# Minibinder design review: beta-phosphoglucomutase

The target is beta-phosphoglucomutase from Bacillaceae.

Target sequence: MKKIQAVIFDFDGVIVDTVPLYYKATKVIADKLGVTFTAEMNQRLQGVNRKQTIMTLLKDSMRNYSEQEVYELGEQKNEEYKKLIQNLDGKVVRPGIQLLLEELKKRGIPTAVASSSSNAPYLIEKIGLSSYFDHIVDVKKVKKGKPNPEIFLTAARQLQIPPQDCIAIEDGRAGLEGIQKANMFSVGVGEDEMMKNADLYVEKTEELTFEKLAKSYDEFFQVK

Starting binder: SMSPLQKAMSELRGELRDLVRDIAAGRAGEEARRRVREIRAFLDANGERSIAEAESDDYSDDR

A model of the two together, with the target as the first chain:
């Protein structure tokens, strides 16, 4: 049996459903700018960085904004996001994730977080999950973002596990591509059809059981 | 953007996934098992080069 050596988690959409939080934070900025911002627009902006998010809000603006002004609007969005997360607790953890983390810890399988969000370490602490993760990659020290494999390769290096012995879990296209480029077993979660291109696909996080992960991982490498 | 090697790796992983599913379900024979071995050998031999080619892409900043 091929055994899982490590599990690397994305944060947004895997550990916590952050879509509503980003909607609220971005809506504050959109209202200040006098631009329309809908849930559909927010959904299209998932996985998009602060700069590009602000530029998208400004697309039809009659005013030109400098790069510094765009940066500052992105920082204001981040401050609104920080306000929203200050009072969160474990109720926002996606179904099944804490149970999976408990099982991985019981089995001595090291885990890391590879998130594009600098707020992930703080939110992981607020929701009571910090003790489950051996490493949380500092995104500020990652030179190239997803779909570049760097953040996943950094996680594997910190865990001291070769990439080919890791499982990584994502819900986004850029992240999934990054996992595949890191030569890791990929797990795709959610409703995006492109997640079906992962080595294992599940629709909902409650399906991410240790049994399913272990079985699929073993079959991928050892079915004869 | 994906290099030709990265595209090949991605396509072969998809084929491998489908073959493994069919073998596990008892729907496939020796030719499928031989193909699995070929794909695994290719992925093993080319994984480091594929990683090196991928390192230039940049889509993500802090959210």
């Amino acid at each position: 049996m091929k055994k899982i050596q490590a599990v690397i988690f994305d944060f947004d959409g895997v550990i916590v459903d952050t879509v509503p939080l980003y909607y609220k934070a971005t809506k504050v900025i959109a209202d200040k700018l006098g631009v329309t911002f809908t849930a559909e627009m927010n959904q299209r902006l998932q996985g998009v960085n602060r700069k590009q998010t602000i530029m998208t809000l400004l697309k039809d603006s009659m005013r030109n904004y400098s790069e510094q002004e765009v940066y500052e609007l992105g920082e204001q969005k981040n401050e609104e996001y920080k306000k929203l997360i200050q009072n969160l607790d474990g109720k926002v953890v996606r179904p099944g994730i804490q149970l999976l983390l408990e099982e991985l810890k019981k089995r001595g399988i090291p885990t890391a977080v590879a998130s594009s969000s600098s707020n992930a370490p703080y939110l992981i602490e607020k929701i009571g999950l910090s003790s489950y993760f051996d490493h949380i990659v500092d995104v500020k020290k990652v030179k190239k973002g997803k779909p570049n494999p760097e953040i996943f390769l950094t996680a594997a290096r910190q865990l001291q596990i070769p990439p080919q012995d890791c499982i990584a879990i994502e819900d986004g296209r850029a992240g999934l591509e990054g996992i595949q480029k890191a030569n890791m077993f990929s797990v795709g979660v959610g409703e995006d059809e492109m997640m079906k291109n992962a080595d294992l696909y599940v629709e909902k996080t409650e399906e991410l059981t240790f049994e399913k992960l272990a079985k699929s991982y073993d079959e991928f490498f050892q079915v004869k | 953007s994906m290099s030709p090697l990265q595209k090949a790796m991605s396509e072969l992983r998809g084929e491998l996934r489908d073959l493994v599913r069919d073998i596990a379900a008892g729907r496939a024979g020796e030719e499928a098992r031989r193909r699995v071995r070929e794909i695994r050998a290719f992925l093993d031999a080319n994984g480091e080069r594929s990683i090196a080619e991928a390192e230039s892409d940049d889509y993500s900043d802090d959210r």

All structures and binding changes described here are computed predictions, not measurements.

## 1. Arg17→His/Val20→Ile

Arg17→His/Val20→Ile is predicted to bind more weakly than the start, which remains the running best. On the binder's first helix, Arg17 hydrogen-bonds to the target backbone at Asn197 and Ala198, while Val20 rests against target Glu219, Phe220 and Val223. The variant cannot be placed reliably. Histidine may lack the reach and isoleucine may crowd its site, but their effects cannot be separated.

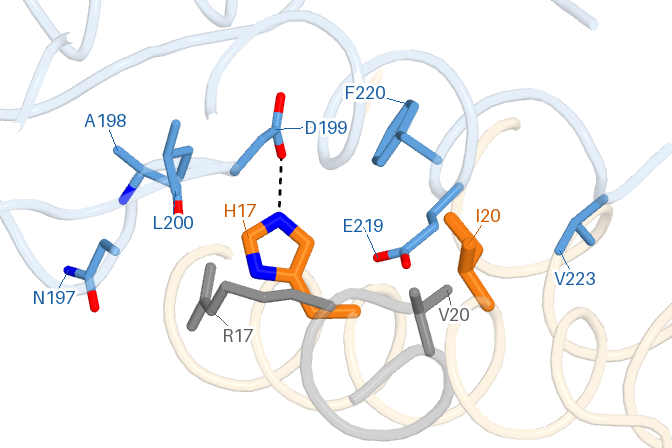
Arg17→His/Val20→Ile, old side chains gray and new ones orange, with target residues including Asn197, Asp199, Phe220 and Val223 in blue. These views use one predicted model apiece and draw its polar contacts as dashes; only those that persist from model to model count as bonds in the text.

## 2. Ser10→Ile

Ser10→Ile is predicted to bind more tightly and becomes the running best. Serine on the first helix only grazes target Gln180, whereas isoleucine packs against it, probably covering the glutamine's nonpolar stem. Elsewhere, binder Met2, Arg40 and Ile51 gain contact with target Glu177, Gln222 and Asn183, respectively.

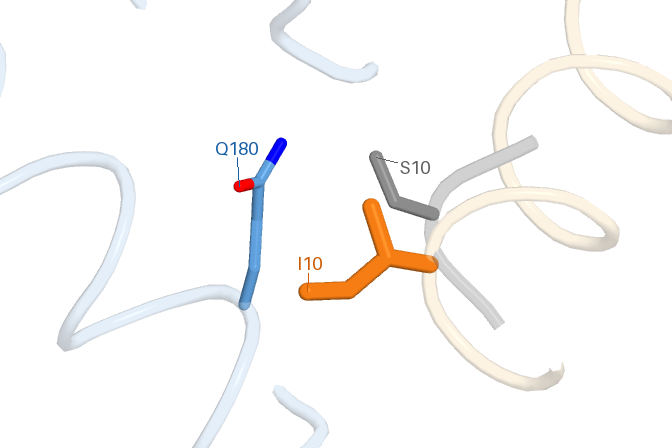
Ser10→Ile beside target Gln180.

## 3. Asp57→Trp

Asp57→Trp underperforms by a wide margin in silico and is dropped. Asp57, in the tail after the binder's second helix, hydrogen-bonds through its backbone to target Asn148. The variant has no dependable bound structure. Tryptophan could in principle keep a backbone bond, so the contacts do not explain the loss.

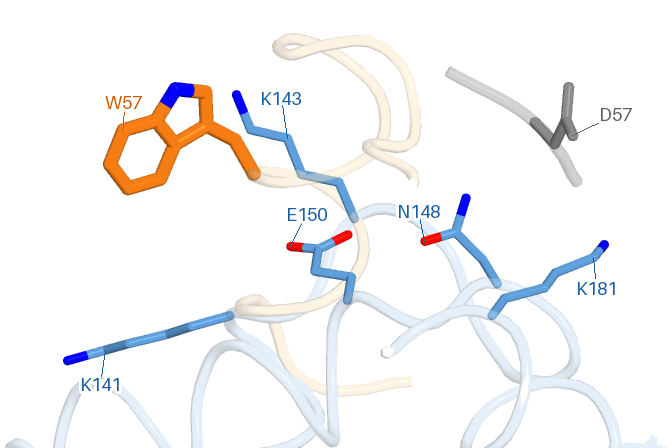
Asp57→Trp overlaid on the earlier design's pose, near target Lys143, Asn148, Glu150 and Lys181.

## 4. Arg13→Met/Arg37→Tyr/Asp57→Gln

With Arg13→Met/Arg37→Tyr/Asp57→Gln, the design is predicted to bind far more weakly, so the running best stands. Binder Arg13 forms a salt bridge with target Asp199, hydrogen-bonds to the backbone of Met184 and lies against Phe220. Binder Arg37 has no lasting contact, and Asp57 bonds through its backbone. Methionine cannot replace Arg13's polar interactions, making it a plausible cause, but the variant's placement is uncertain and no swap is isolated.

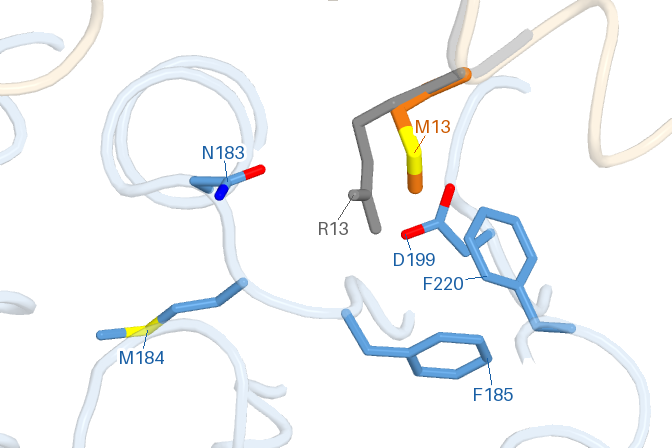
Arg13→Met overlaid on the earlier design's pose, with target Met184, Asp199 and Phe220.

## 5. Asp61→Glu

Asp61→Glu leaves predicted binding about the same and is not kept. In the binder's tail, aspartate touches target Asn49, while glutamate finds no consistent partner. That contact appears to contribute little.

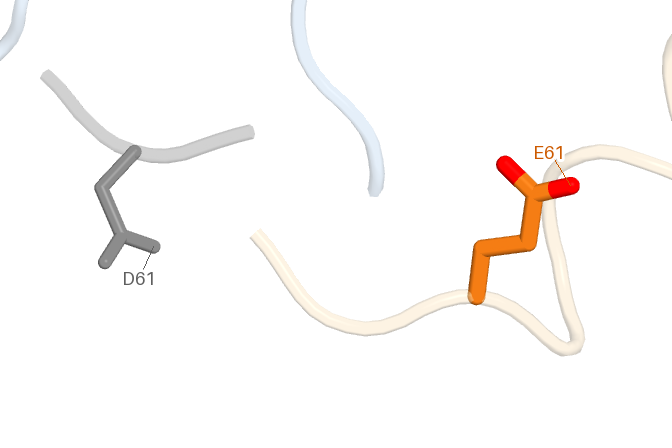
Asp61→Glu, with the old binder overlaid on the new pose and no target residue close enough to draw.

## 6. Leu16→Lys

Leu16→Lys underperforms in silico, and leucine stays. On the first helix, Leu16 sits against target Phe220. Lysine still touches that residue and adds a hydrogen bond to its backbone, but binder Arg40 loses its own bond there, along with its contact with target Phe221. Binder Ile23 also leaves target Val223, while binder Val36 and Arg37 gain contacts at the target's C-terminus. A charge probably suits this aromatic patch poorly, even with the new bond.

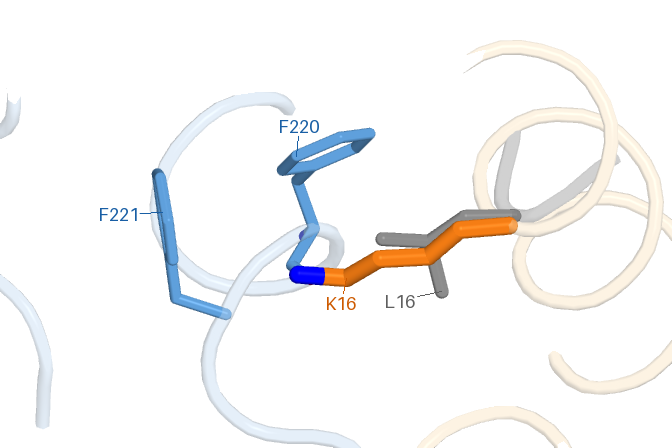
Leu16→Lys beside target Phe220 and Phe221.

## 7. Asp62→Leu

Asp62→Leu performs on a par with the running best in silico and is not adopted. This tail position gives up a salt bridge with target Arg50, keeps its backbone bond to that residue and gains nonpolar contact with target Val139. The changes may cancel, or neither may matter much.

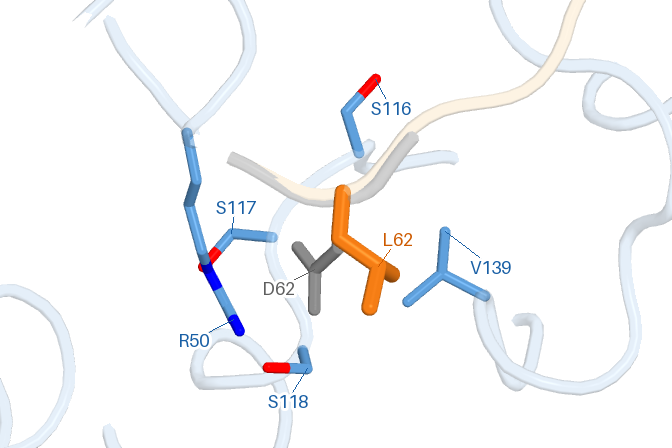
Asp62→Leu with target Arg50, Ser116 to Ser118, and Val139.

## 8. Arg37→Met/Ile51→Met/Arg63→Lys

Predicted binding is essentially unchanged by Arg37→Met/Ile51→Met/Arg63→Lys, and none of the swaps carries forward. Binder position 37 has no stable partner before or after. On the second helix, Met51 retains isoleucine's contacts with target Pro163, Ala182 and Asn183 but loses Leu153. Binder Lys63 reproduces arginine's interactions, including a salt bridge with target Asp12. Preserving hydrophobicity at 51 and charge at 63 may explain the tolerance.

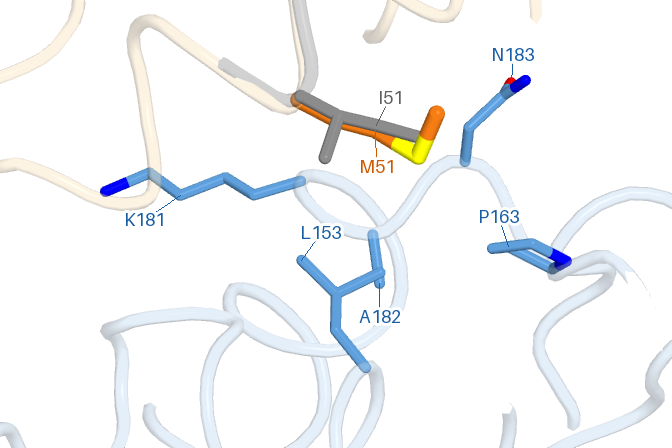
Ile51→Met among target Leu153, Pro163, Ala182 and Asn183.

## 9. Ala24→Val

Ala24→Val outperforms the running best in silico and is carried forward. Alanine on the first helix only brushes target Val223, while valine reaches target Glu219. The larger side chain probably fills space at the edge of the interface, enough to outweigh binder Ile23 losing contact with Val223.

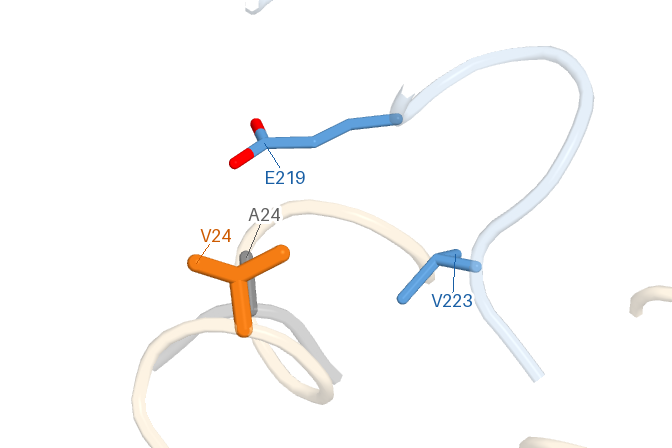
Ala24→Val near target Glu219 and Val223.

## 10. Glu55→Asp

Glu55→Asp makes no clear difference in silico, so glutamate remains. Near the end of the second helix, Glu55 lies against target Leu153 and bonds through its backbone to target Lys144. The shorter aspartate instead forms a salt bridge with target Lys181. The early part of the first helix gains contacts while binder Arg13, Arg17 and Val20 lose some, suggesting a shift with no net benefit.

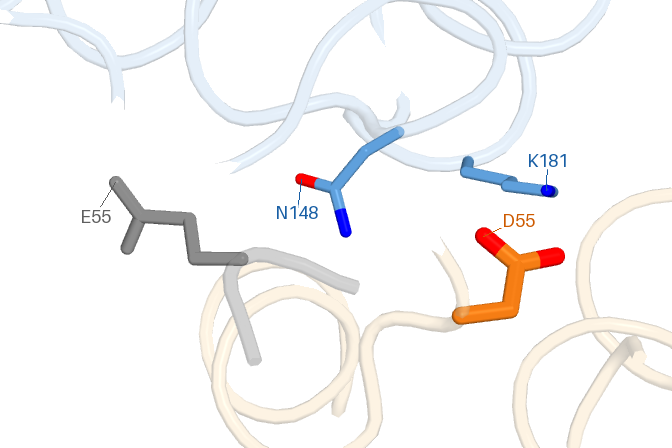
Glu55→Asp near target Asn148 and Lys181, with the old binder overlaid on the new pose.

## 11. Asp57→Tyr/Asp62→Ser

Asp57→Tyr/Asp62→Ser is predicted to bind about as tightly as the running best and is set aside. Binder Tyr57 keeps the backbone bond to target Asn148 but loses the one to Lys144 and the salt bridge with Lys181. Binder position 62 only skims the target with either side chain. Neither charge seems essential, and the tolerance of tyrosine argues against blaming bulk alone for the tryptophan result in trial 3.

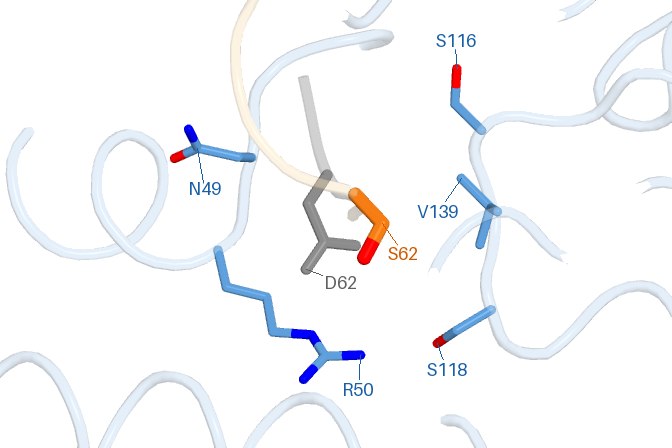
Asp62→Ser with target Asn49, Arg50 and Ser116.

## 12. Arg40→Trp

Arg40→Trp is predicted to bind more weakly and is discarded. From the second helix, Arg40 hydrogen-bonds to the target backbone at Glu219, Phe220 and Val223. Tryptophan leans on target Phe220, Phe221 and Lys224 without making those bonds. Binder Arg13 and Arg33 also lose their bonds to the target backbone, although new salt bridges form elsewhere. Arginine likely suits the exposed carbonyls where the target's last helix ends, and aromatic packing seems a poor substitute.

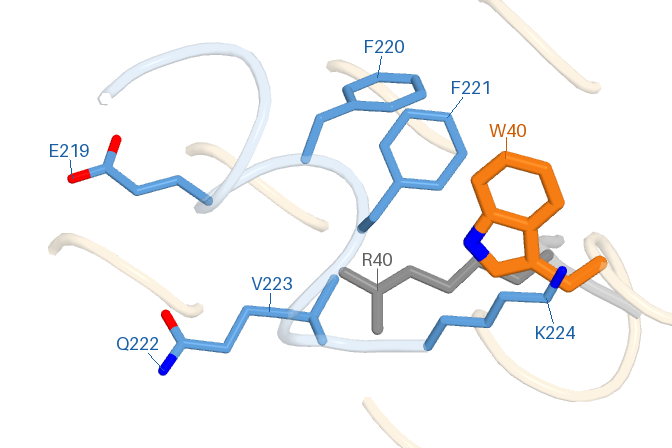
Arg40→Trp beside target residues Glu219 through Lys224.

## 13. Arg33→Met

Arg33→Met underperforms in silico, leaving the running best in place. Arg33, on the second helix, lies along target Lys224 and hydrogen-bonds to its backbone. Methionine cannot donate that bond and settles against target Val223, while binder Val20 loses its packing and Arg13 its bond to target Met184. The arginine may help hold both helices in register with the target's C-terminus.

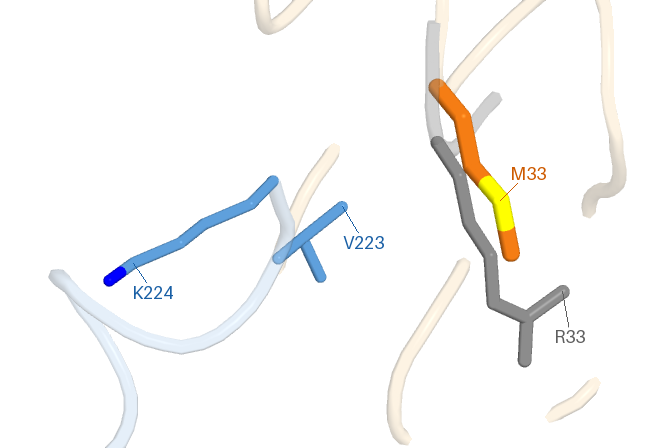
Arg33→Met with target Val223 and Lys224.

## 14. Ile10→Gln/Ile51→Glu

The pair Ile10→Gln/Ile51→Glu is predicted to bind much more weakly, and both isoleucines stay. Binder Ile10 covers target Gln180, and Ile51 nestles against target Leu153, Ala182 and Asn183. No trustworthy complex emerges for the variant. Burying a carboxylate in the largely nonpolar site of Ile51 would be costly, though the swap at position 10 may contribute too.

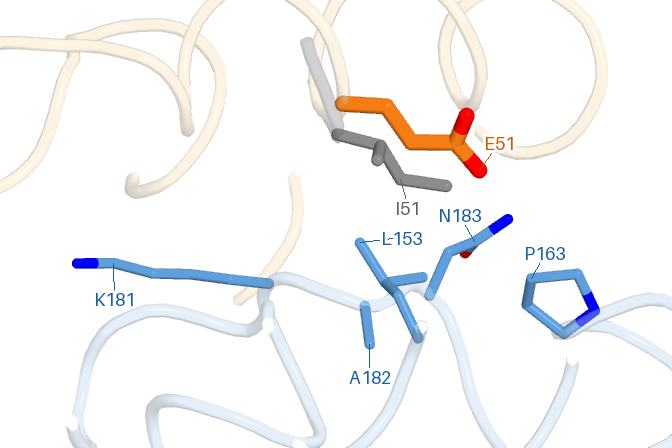
Ile51→Glu overlaid on the earlier design's pose, among target Leu153, Pro163, Ala182 and Asn183.

## 15. Val20→Leu/Asp61→Met

In silico, Val20→Leu/Asp61→Met underperforms and is not retained. Binder Leu20 keeps contact with target Val223 but trades Glu219 for Phe220. In the tail, Met61 packs against target Val139, Val142, Lys144 and Gly145, where aspartate made only glancing contact. The added packing does not explain a loss. Both trials that enlarge Val20 fare worse, hinting at limited room, but neither tests that position alone.

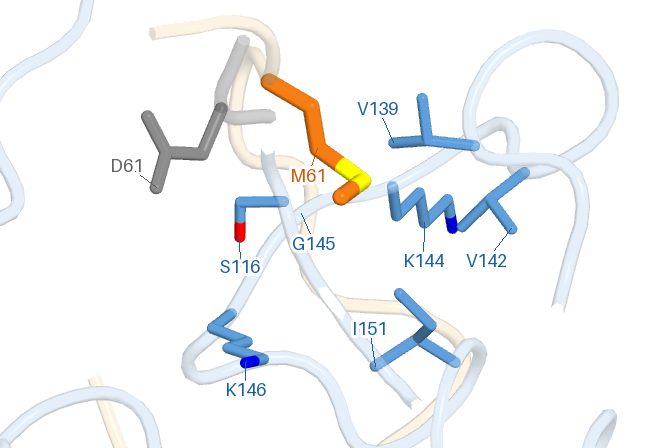
Asp61→Met near target Val139, Val142, Lys144 and Gly145.

## 16. Gln6→Val/Tyr59→Asp

Gln6→Val/Tyr59→Asp is predicted to bind more tightly, and both swaps join the running best. On the first helix, Val6 packs against target Lys181, which glutamine hardly reached. In the tail, Asp59 gives up tyrosine's backbone bond to target Gly145 and its contacts with Lys146 and Pro147. Valine against the lysine's hydrocarbon stem is a plausible gain, but the credit cannot be assigned to either swap.

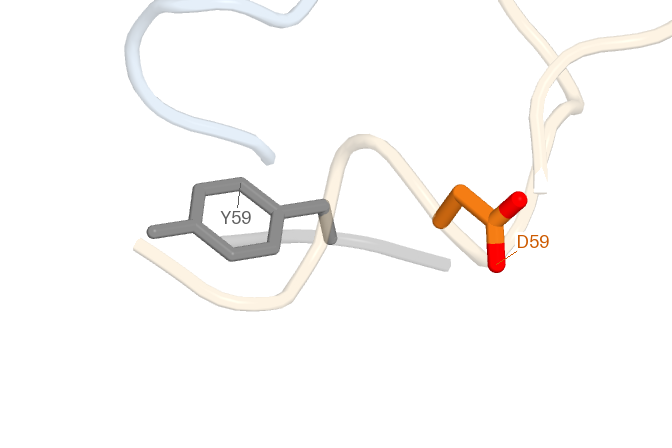
Tyr59→Asp, with the old binder overlaid on the new pose and no target residue near enough to show.

## 17. Leu43→Met/Gly47→Arg/Asp57→Gly

Leu43→Met/Gly47→Arg/Asp57→Gly outperforms in silico and becomes the running best. On the second helix, Met43 just reaches target Asn183, where leucine had no regular contact. Arg47 lays a long side chain against target Gln164 and Asn183, which glycine could not do. Binder Gly57 makes a backbone bond to target Lys144, which Asp57 only grazed in the preceding design.

Elsewhere, binder Arg17 gains a salt bridge with target Asp199 and Arg21 bonds to the backbone of target Ala198, while binder Arg13 and Arg40 lose some hydrogen bonding. Broader coverage and a more flexible tail may both help, but the swaps are not tested separately.

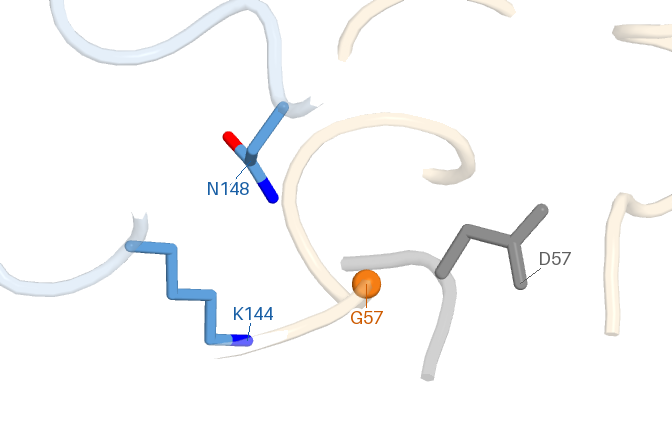
Asp57→Gly beside target Lys144 and Asn148.

## The best design

The design from trial 17 is the best overall and is predicted to bind far more tightly than the start, with a confidently modelled interface. It carries Gln6→Val/Ser10→Ile/Ala24→Val/Leu43→Met/Gly47→Arg/Asp57→Gly/Tyr59→Asp.

Final binder: SMSPLVKAMIELRGELRDLVRDIVAGRAGEEARRRVREIRAFMDANRERSIAEAESGDDSDDR

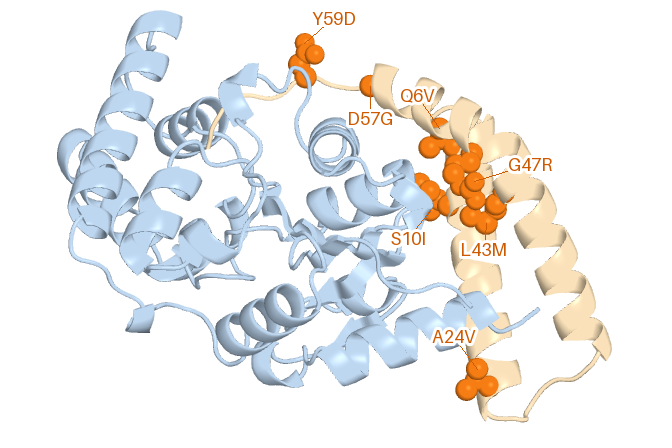
The final complex, with the target pale blue, the binder pale orange and side chains that differ from the start as orange spheres.

## What this target wants from a binder

Along the first helix, the predictions favor nonpolar side chains of modest size. Binder Ile10 against target Gln180 and Val24 against target Glu219 have the clearest support, since each helps as a single swap. Binder Leu16 and Val20 cover target Phe220 and Val223, while Val6 against target Lys181 is supported only as part of a pair.

They also favor arginine where the target offers backbone carbonyls or a carboxylate. Binder Arg33 and Arg40 hold the target's C-terminal backbone, and hydrophobic replacements underperform despite making new contacts. Binder Arg13 and Arg17 pair with target Asp199, though their replacements are tested only in combination.

Further along the second helix, the predictions favor a hydrophobic residue at binder position 51, isoleucine or methionine, against the target patch around Ala182. Binder Arg47 and Gly57 belong to a favorable combination. Tail positions 61 to 63 tolerate several swaps and make no steady contact in the final model.

The swaps to avoid are lysine at binder position 16, tryptophan at 57 and those that remove hydrogen bonding at 33 or 40. With less certainty, the predictions also disfavor an acid at 51, a residue larger than valine at 20 and the loss of arginine at 13 or 17.